Side-chain replacements in a minibinder against an Rv2179c-like exoribonuclease

The target is a 3'-5' exoribonuclease Rv2179c-like domain-containing protein.

Target sequence: MERRDVTIDIETWGTPENSGYNIIIPNYALVVVPEEPRTYDLEWMYVQMPIQPQINKGLSLDADALSFWHDMCAKEYSRAYEEMKKSLTLNTCEIRTRNYAPTASKGDSPMKVNDPTTMVEFFISNYSRNTGKLWGNGCNFDCSILQENHRVMYNNGKMWRYDAPQNARSLKDLLSDEERAEMDSIVQDYLGRFETTVRVECGLTNLQLHHPLYDAAREALQVSYCRMKKKG

Starting binder: RRENMSSEELIFEFQDAFMKLYRPYRREGGSLDDFLEDLKDLLEEYKSYDNVDADEIKEFLRFVGFNPDLLEEFLEIFEEVFN

The two are predicted to dock like this:
């Protein structure tokens, strides 16, 4: 059985301390952890969710989260904020993948779906042939919020095995200072190439820190590095 | 009841029905031939609706065809039913 580890990153309009886990998610991403960290040819799924249907289901947003994002528009992360705001005008979920769908071409339209839950499950689990881990930083935040969101939205929060979530920080904390510097250098280089490739080939122009695909890809390269060093 | 649905509503119903067939096959390791037979039946059902958008069904099959061999099988059955 092939092992498939996946990183997850979500963006939210709330925090658990203010809203519990019943929170609006504008967008989120999943990235397969590559066997070798020196790569930008990543397998990924990027999901954008319409905001109004989430409001209609009673999912929460809060003023602190909105203030944070408003302030980011004025500072460093304006592209990530612009990407998040695209969900305000959506009527259905939109899914994009790379290296998961073999015929995607440049500028292809996203797949419009009403309920992305089973497709997300299939991406994570590779249809039960794979029992790998679902890595987040920290996974309790991303996994619990996404699970509750989809339970409320679609009456189905089951997207992974109950024992799949893991915290990527625990792996990174085992690295020496020299290993951490090496990891950061590799990740900086290949994450930059990933951003360029996705922008050119898929038309996603807003990748930066706090964009969920960018952040999930960063974590995927980090986990890959940590696993390579553990084996070696 | 599906006879009164818009094209958009029909494609979402197709997606749901497809995933209900596909999930057990992929999760439980069922027969590919049996799954493809069920897919053919599903496509024939949806072809019968006046409002169905065949191009959107094809694009969905292209999206969920995760490897070249499986995608080839999906598209062959699609063409058999719709052409």
């Amino acid at each position: 059985m092939e092992r498939r580890d996946v990183t997850i990153d979500i963006e939210t309009w709330g925090t658990p301390e203010n809203s519990g886990y019943n929170i609006i998610i504008p967008n989120y991403a999943l990235v397969v952890v590559p066997e070798e960290p020196r790569t930008y040819d990543l397998e990924w799924m990027y999901v954008q969710m319409p905001i109004q249907p989430q409001i209609n289901k009673g999912l929460s947003l809060d003023a602190d989260a909105l203030s944070f994002w408003h302030d980011m528009c004025a500072k460093e992360y304006s592209r990530a904020y612009e990407e998040m705001k695209k969900s305000l005008t959506l009527n259905t979920c939109e899914i994009r993948t790379r290296n998961y769908a073999p015929t995607a071409s440049k500028g292809d339209s996203p797949m419009k779906v009403n309920d992305p839950t089973t497709m997300v499950e299939f991406f994570i689990s590779n249809y039960s042939r794979n029992t790998g881990k679902l890595w987040g930083n920290g996974c309790n935040f991303d996994c619990s919020i996404l699970q509750e969101n989809h339970r409320v939205m679609y009456n189905n929060g089951k997207m992974w095995r109950y024992d799949a979530p893991q915290n990527a920080r625990s792996l990174k904390d085992l690295l020496s200072d020299e290993e951490r510097a090496e990891m950061d250098s590799i990740v900086q280089d290949y994450l930059g190439r990933f951003e360029t490739t996705v922008r050119v080939e898929c038309g996603l122009t807003n990748l930066q820190l706090h964009h969920p695909l960018y952040d999930a890809a960063r974590e995927a390269l980090q986990v890959s590095y940590c696993r390579m060093k553990k084996k070696g | 009841r599906r006879e009164n649905m818009s094209s958009e509503e029909l494609i979402f119903e197709f997606q749901d029905a497809f995933m209900k067939l596909y999930r057990p096959y992929r999760r439980e390791g069922g027969s590919l031939d049996d799954f493809l037979e069920d897919l053919k039946d599903l496509l024939e059902e949806y072809k019968s609706y006046d409002n169905v958008d065949a191009d959107e069904i094809k694009e969905f099959l292209r999206f969920v065809g995760f490897n070249p061999d499986l995608l080839e099988e999906f598209l062959e059955i699609f063409e058999e039913v719709f052409n």

All structures and binding effects described here are computed predictions, not experimental observations.

The first trial combines F12Y and F63I. Binder Phe12, in helix 1, rests against target Thr92, Lys112, Val113 and Asn114, and Phe63, in helix 3, against target Ile95, Thr97, Met111 and Met119. Following these replacements, the target is predicted to be bound worse than by the starting design, which remains the incumbent. No reliable pose emerges, so the added hydroxyl and the lost ring cannot be judged separately.

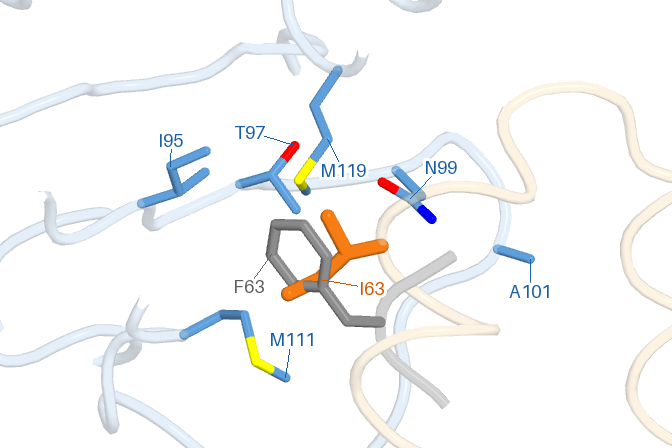
F63I beside target Ile95, Thr97, Met111 and Met119, with the old side chain gray, the new one orange and target residues blue. The close-ups each come from a single predicted structure, whose polar contacts are dashed; the text goes by what most predictions agree on, which may be fewer bonds.

Trial 2 makes F12N alone, at the same site beside target Val113. In its presence, predicted binding appears diminished. The complex again lacks a dependable pose, but a small polar amide probably cannot supply the ring's nonpolar surface.

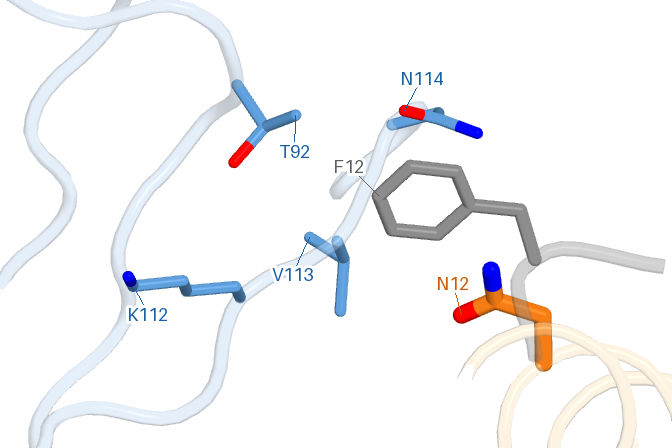
F12N with target Thr92, Lys112, Val113 and Asn114.

Trial 3 pairs F63H with F66W in helix 3, where Phe63 meets both target methionines and Phe66 touches target Tyr100 and Tyr127. In simulations, the variant is predicted to bind less favorably than the incumbent. Its placement is uncertain; either a polar ring among methionines or tryptophan's bulk could be responsible.

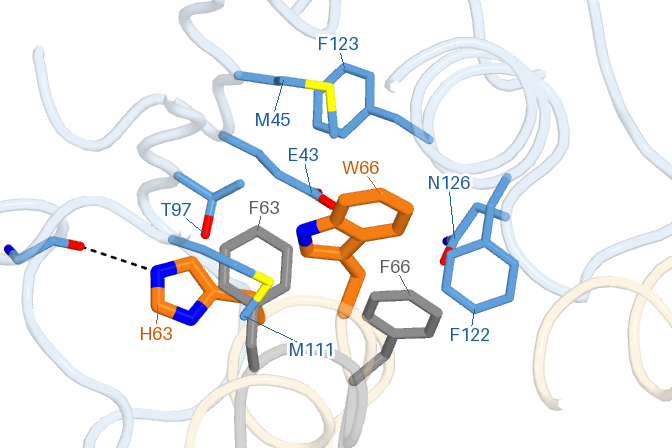
F66W and F63H near target Met45, Thr97, Met111, Phe122 and Phe123.

Trial 4 introduces N67L in helix 3, where the asparagine only grazes target Pro102. The predicted effect on binding is about neutral, and the incumbent stands. Leu67 reaches target Phe122 and Phe123, but losses elsewhere, including binder Arg23's salt bridge to target Glu121, may offset this hydrophobic gain.

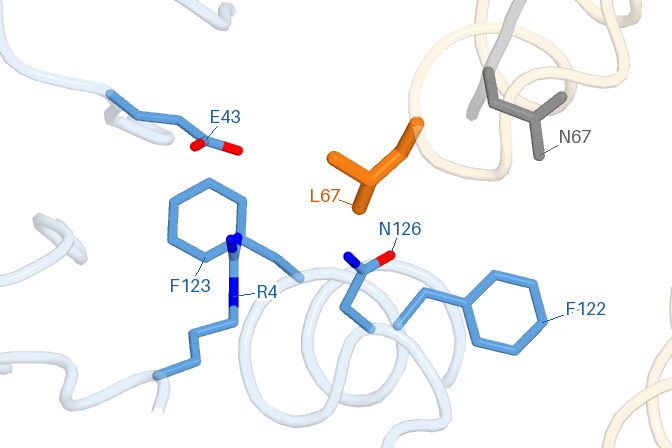
N67L near target Phe122 and Phe123, with the old binder superimposed on the new pose.

Trial 5 combines R62E and D69G. Arg62, in helix 3, lies against target Thr103, while Asp69, in a loop, has no lasting target contact. The variant's predicted binding is judged better, and it becomes the incumbent. Glu62 only brushes target Ala101 and Thr103, Gly69 remains clear, and binder Phe63 gains target Tyr100. These contacts do not readily explain the improvement.

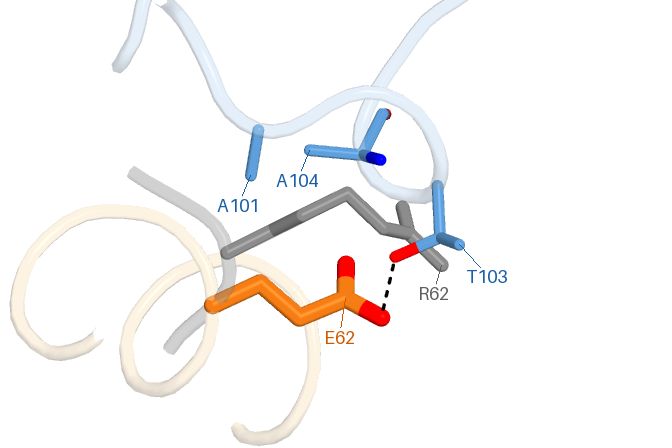
R62E with target Ala101, Thr103 and Ala104.

Trial 6 joins M19N to N67L. Met19, in helix 1, touches target Thr118 and Met119, while Asn67 now skims target Glu43 and Tyr127. Should both replacements be made, recognition is expected to improve, so both are carried forward. Asn19 keeps Thr118, Leu67 meets target Phe123, and binder Arg23 trades its salt bridge for a hydrogen bond to Thr118. Since N67L was neutral in an earlier background, the gain may depend on M19N or on the combination.

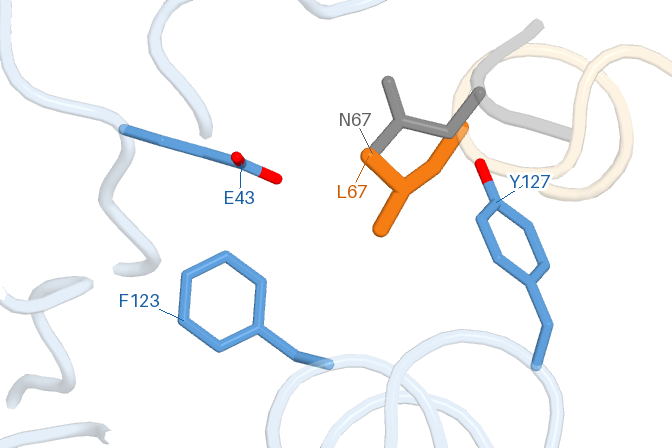
N67L with target Glu43, Phe123 and Tyr127.

Trial 7 makes E59W in helix 3, where the glutamate lies against target Met111. Following this replacement, the target is predicted to be bound better, and the variant becomes the incumbent. Trp59 covers target Ala104, Lys106 and Met111, while binder Glu56 gains a salt bridge to Lys106. The broad indole probably suits the methionine and the lysine's hydrocarbon stem better than a carboxylate does.

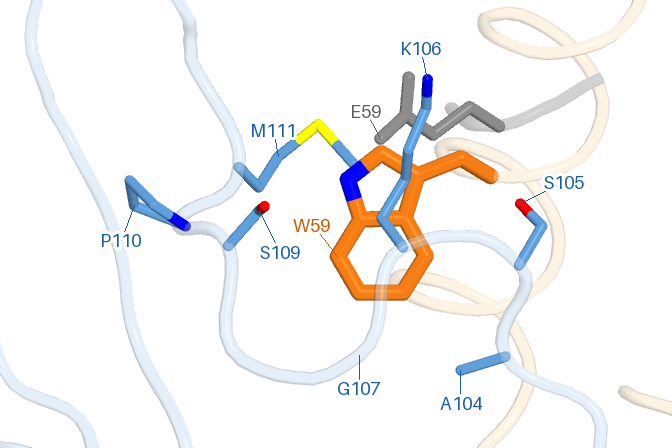
E59W with target Ala104, Lys106, Ser109, Pro110 and Met111.

Trial 8 combines R27Y and F63V. Arg27, in helix 1, forms a salt bridge with target Glu121 and touches Phe122; Phe63 spans target Ile95, Thr97, Met111 and Met119. With both replacements present, predicted binding appears greatly diminished. Tyr27 lies against target Lys158 instead, and Val63 retains only the methionines. The lost charge pair and the underfilled hydrophobic site may both contribute.

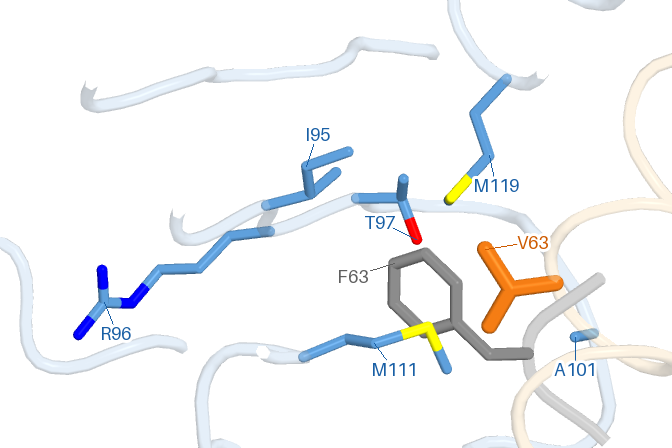
F63V with target Ile95, Thr97, Met111 and Met119.

Trial 9 brings together Q15M, F60K and E62Q. Gln15, in helix 1, hydrogen-bonds to the backbone of target Lys112. In helix 3, Phe60 contacts target Met111 and Met119, and Glu62 hydrogen-bonds to target Thr103. In simulations, this variant is predicted to bind far less favorably than the incumbent. No trustworthy pose results. A charge placed against methionines and the loss of Gln15's hydrogen bond are plausible but unseparated causes.

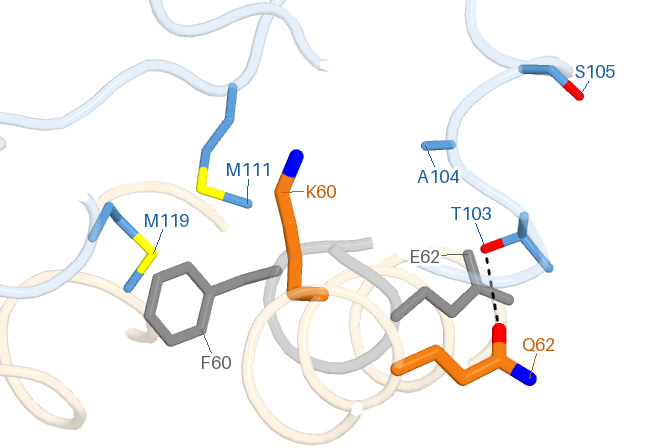
E62Q and F60K with target Thr103, Ala104, Met111 and Met119.

Trial 10 pairs F12L with P68S. Phe12 still occupies its site by target Val113, while Pro68, in helix 3, makes no persistent contact. The predicted effect on binding is a reduction. Ser68 reaches target Phe122, but Leu12 keeps only target Val113 and Asn114, suggesting that leucine is too short to cover Thr92 and Lys112.

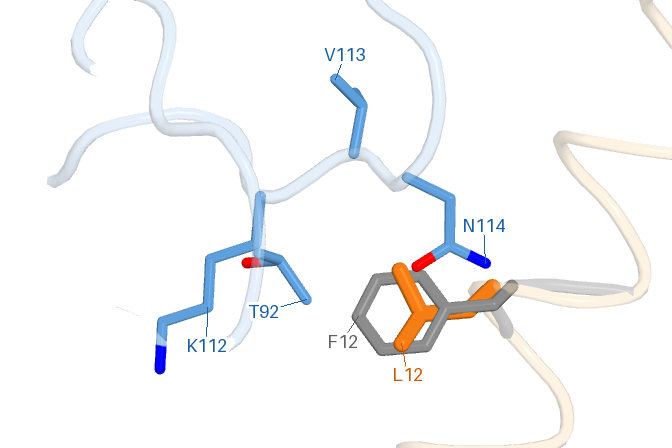
F12L with target Thr92, Lys112, Val113 and Asn114.

Trial 11 makes V64A, F66N and P68S in helix 3. Val64 grazes target Met119, Phe66 now rests on target Asn99 and Ala101, and Pro68 has no stable partner. Predicted binding is judged better, and all three enter the incumbent. Ala64 fits against target Met119 and Phe122, while Asn66 makes only glancing contacts. Ser68 touches Phe122 and forms a backbone hydrogen bond with target Tyr127. Smaller side chains and a backbone freed of proline may let the helix settle closer, although no single replacement can be credited.

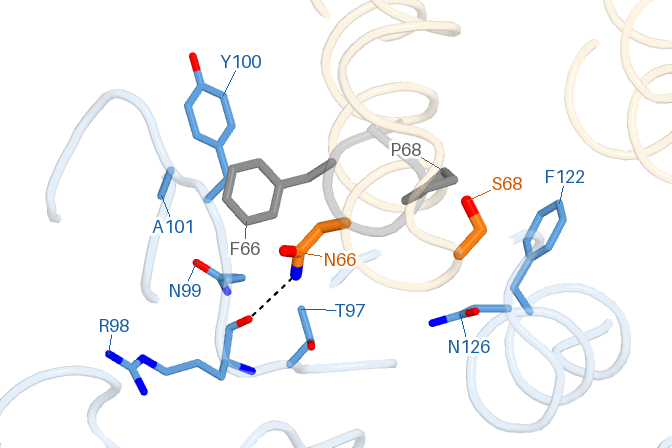
F66N and P68S near target Thr97, Asn99, Tyr100, Ala101 and Phe122.

Trial 12 repeats R27Y and F63V in this background, where Arg27 engages target Glu121 and Asn156, and Phe63 also reaches target Arg96. Should the pair be introduced, recognition is expected to deteriorate. Tyr27 hydrogen-bonds to Glu121 and the backbone of target Lys158, which may explain the smaller penalty this time. Val63 gains target Tyr100 but again falls short of the strand bearing Ile95 and Thr97.

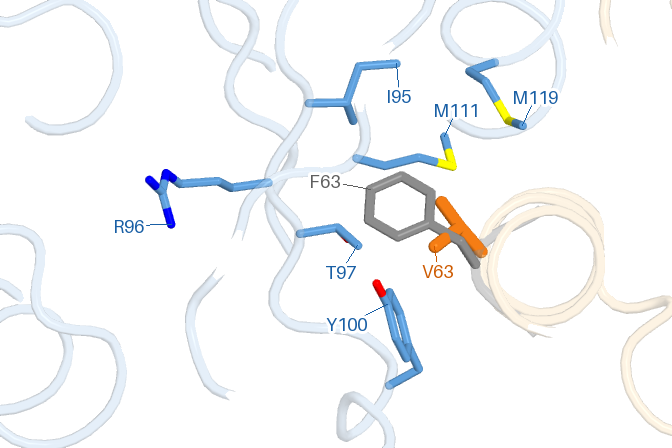
F63V with target Ile95, Arg96, Thr97, Tyr100, Met111 and Met119.

Trial 13 combines R26K and L70F. Arg26, in helix 1, hydrogen-bonds to target Ser125, and Leu70, in helix 4, touches target Tyr127. Following these replacements, the target is predicted to be bound about as well as by the incumbent, which is retained. Lys26 preserves the hydrogen bond, and Phe70 keeps Tyr127 while adding target Asn126. Each apparently does much the same job as its predecessor.

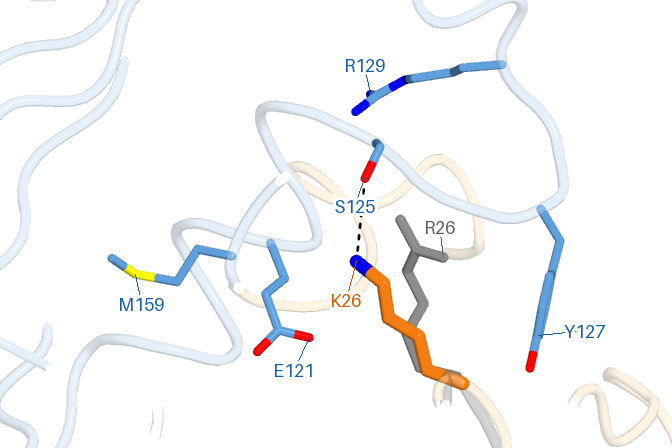
R26K with target Glu121, Ser125 and Tyr127.

Trial 14 makes L67A, at a leucine now nestled among target Met45, Thr97, Met119 and Phe123. In its presence, predicted binding appears diminished. Ala67 makes only faint contacts, so a methyl group probably leaves this largely nonpolar site unfilled. Leucine seems to matter here, although it brought no net gain in trial 4.

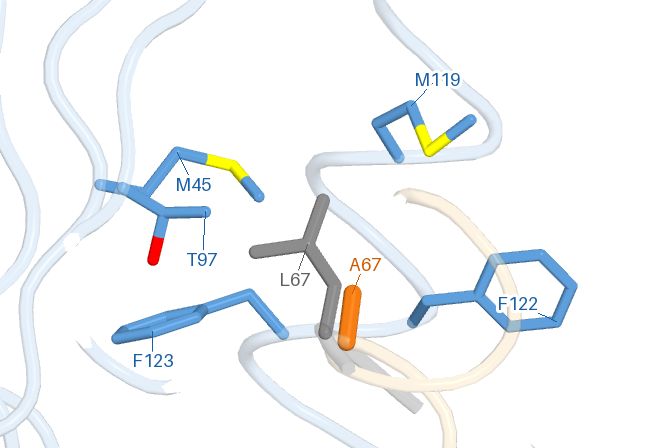
L67A with target Met45, Thr97, Met119, Phe122 and Phe123.

Trial 15 pairs F12M with Q15R in helix 1, where both original residues touch target Val113 and Gln15 bonds to the backbone of target Lys112. In simulations, the variant is predicted to bind about as favorably as the incumbent and is not adopted. Arg15 preserves that bond, and Met12 retains target Thr92, Lys112 and Val113. Methionine's reach may let it substitute for the ring, though new hydrogen bonds from binder Asp16 and Asn19 could mask a cost.

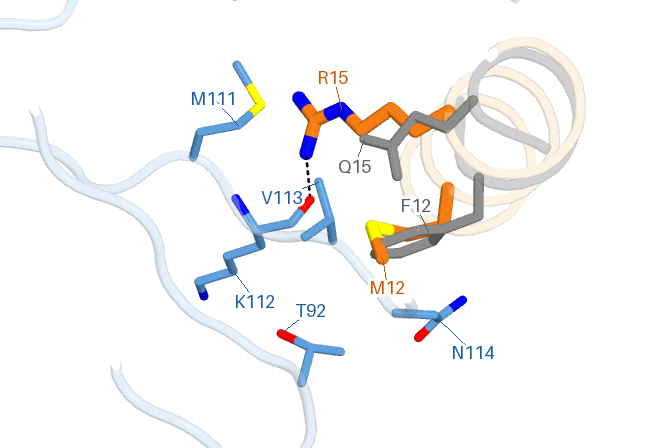
F12M and Q15R with target Thr92, Met111, Lys112, Val113 and Asn114.

Trial 16 combines R27L and E62D. Arg27 bonds to target Glu121 and Asn156, whereas Glu62 scarcely contacts target Tyr100. The predicted effect is roughly neutral, leaving the incumbent in place. Leu27 merely brushes target Lys158, and Asp62 stays peripheral. The salt bridge thus seems dispensable, which points toward F63V as the likelier liability in trials 8 and 12.

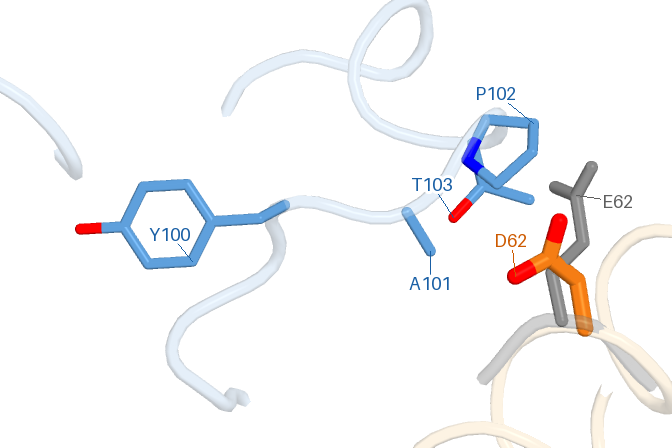
E62D with target Tyr100, Ala101, Pro102 and Thr103.

The best design overall comes from trial 11 and carries M19N, E59W, R62E, V64A, F66N, N67L, P68S and D69G. It is predicted to bind far better than the starting design, with a confidently modelled interface.

Final binder: RRENMSSEELIFEFQDAFNKLYRPYRREGGSLDDFLEDLKDLLEEYKSYDNVDADEIKWFLEFAGNLSGLLEEFLEIFEEVFN

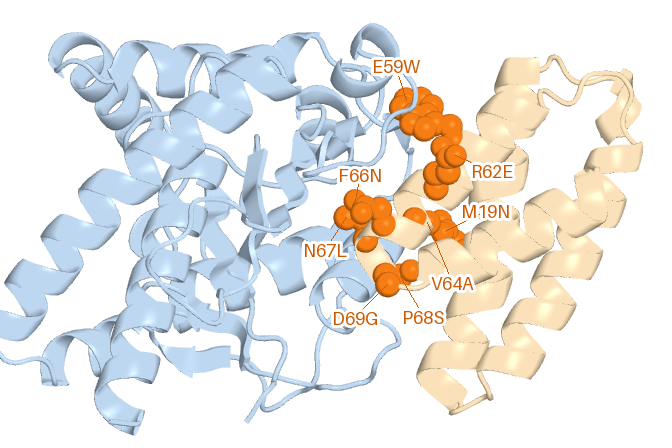
The final complex, with the target pale blue, the binder pale orange and side chains that differ from the start as orange spheres.

The predictions favor a hydrophobic face on binder helix 3 against target Met111, Met119, Phe122 and Phe123. It carries tryptophan at 59, phenylalanines at 60 and 63 and leucine at 67, with the smaller Ala64, Asn66 and Ser68 favored as a group. On helix 1, they favor phenylalanine, or possibly methionine, at 12 and a donor at 15 for the backbone of target Lys112. Asn19 and a basic residue at 26 supply hydrogen bonds to target Thr118 and Ser125, while positions 27, 62 and 70 appear more tolerant. The clearest replacements to avoid are asparagine at 12 and alanine at 67. Leucine or tyrosine at 12, smaller or polar residues at 63 and lysine at 60 also look unfavorable, although each was tested only alongside other replacements.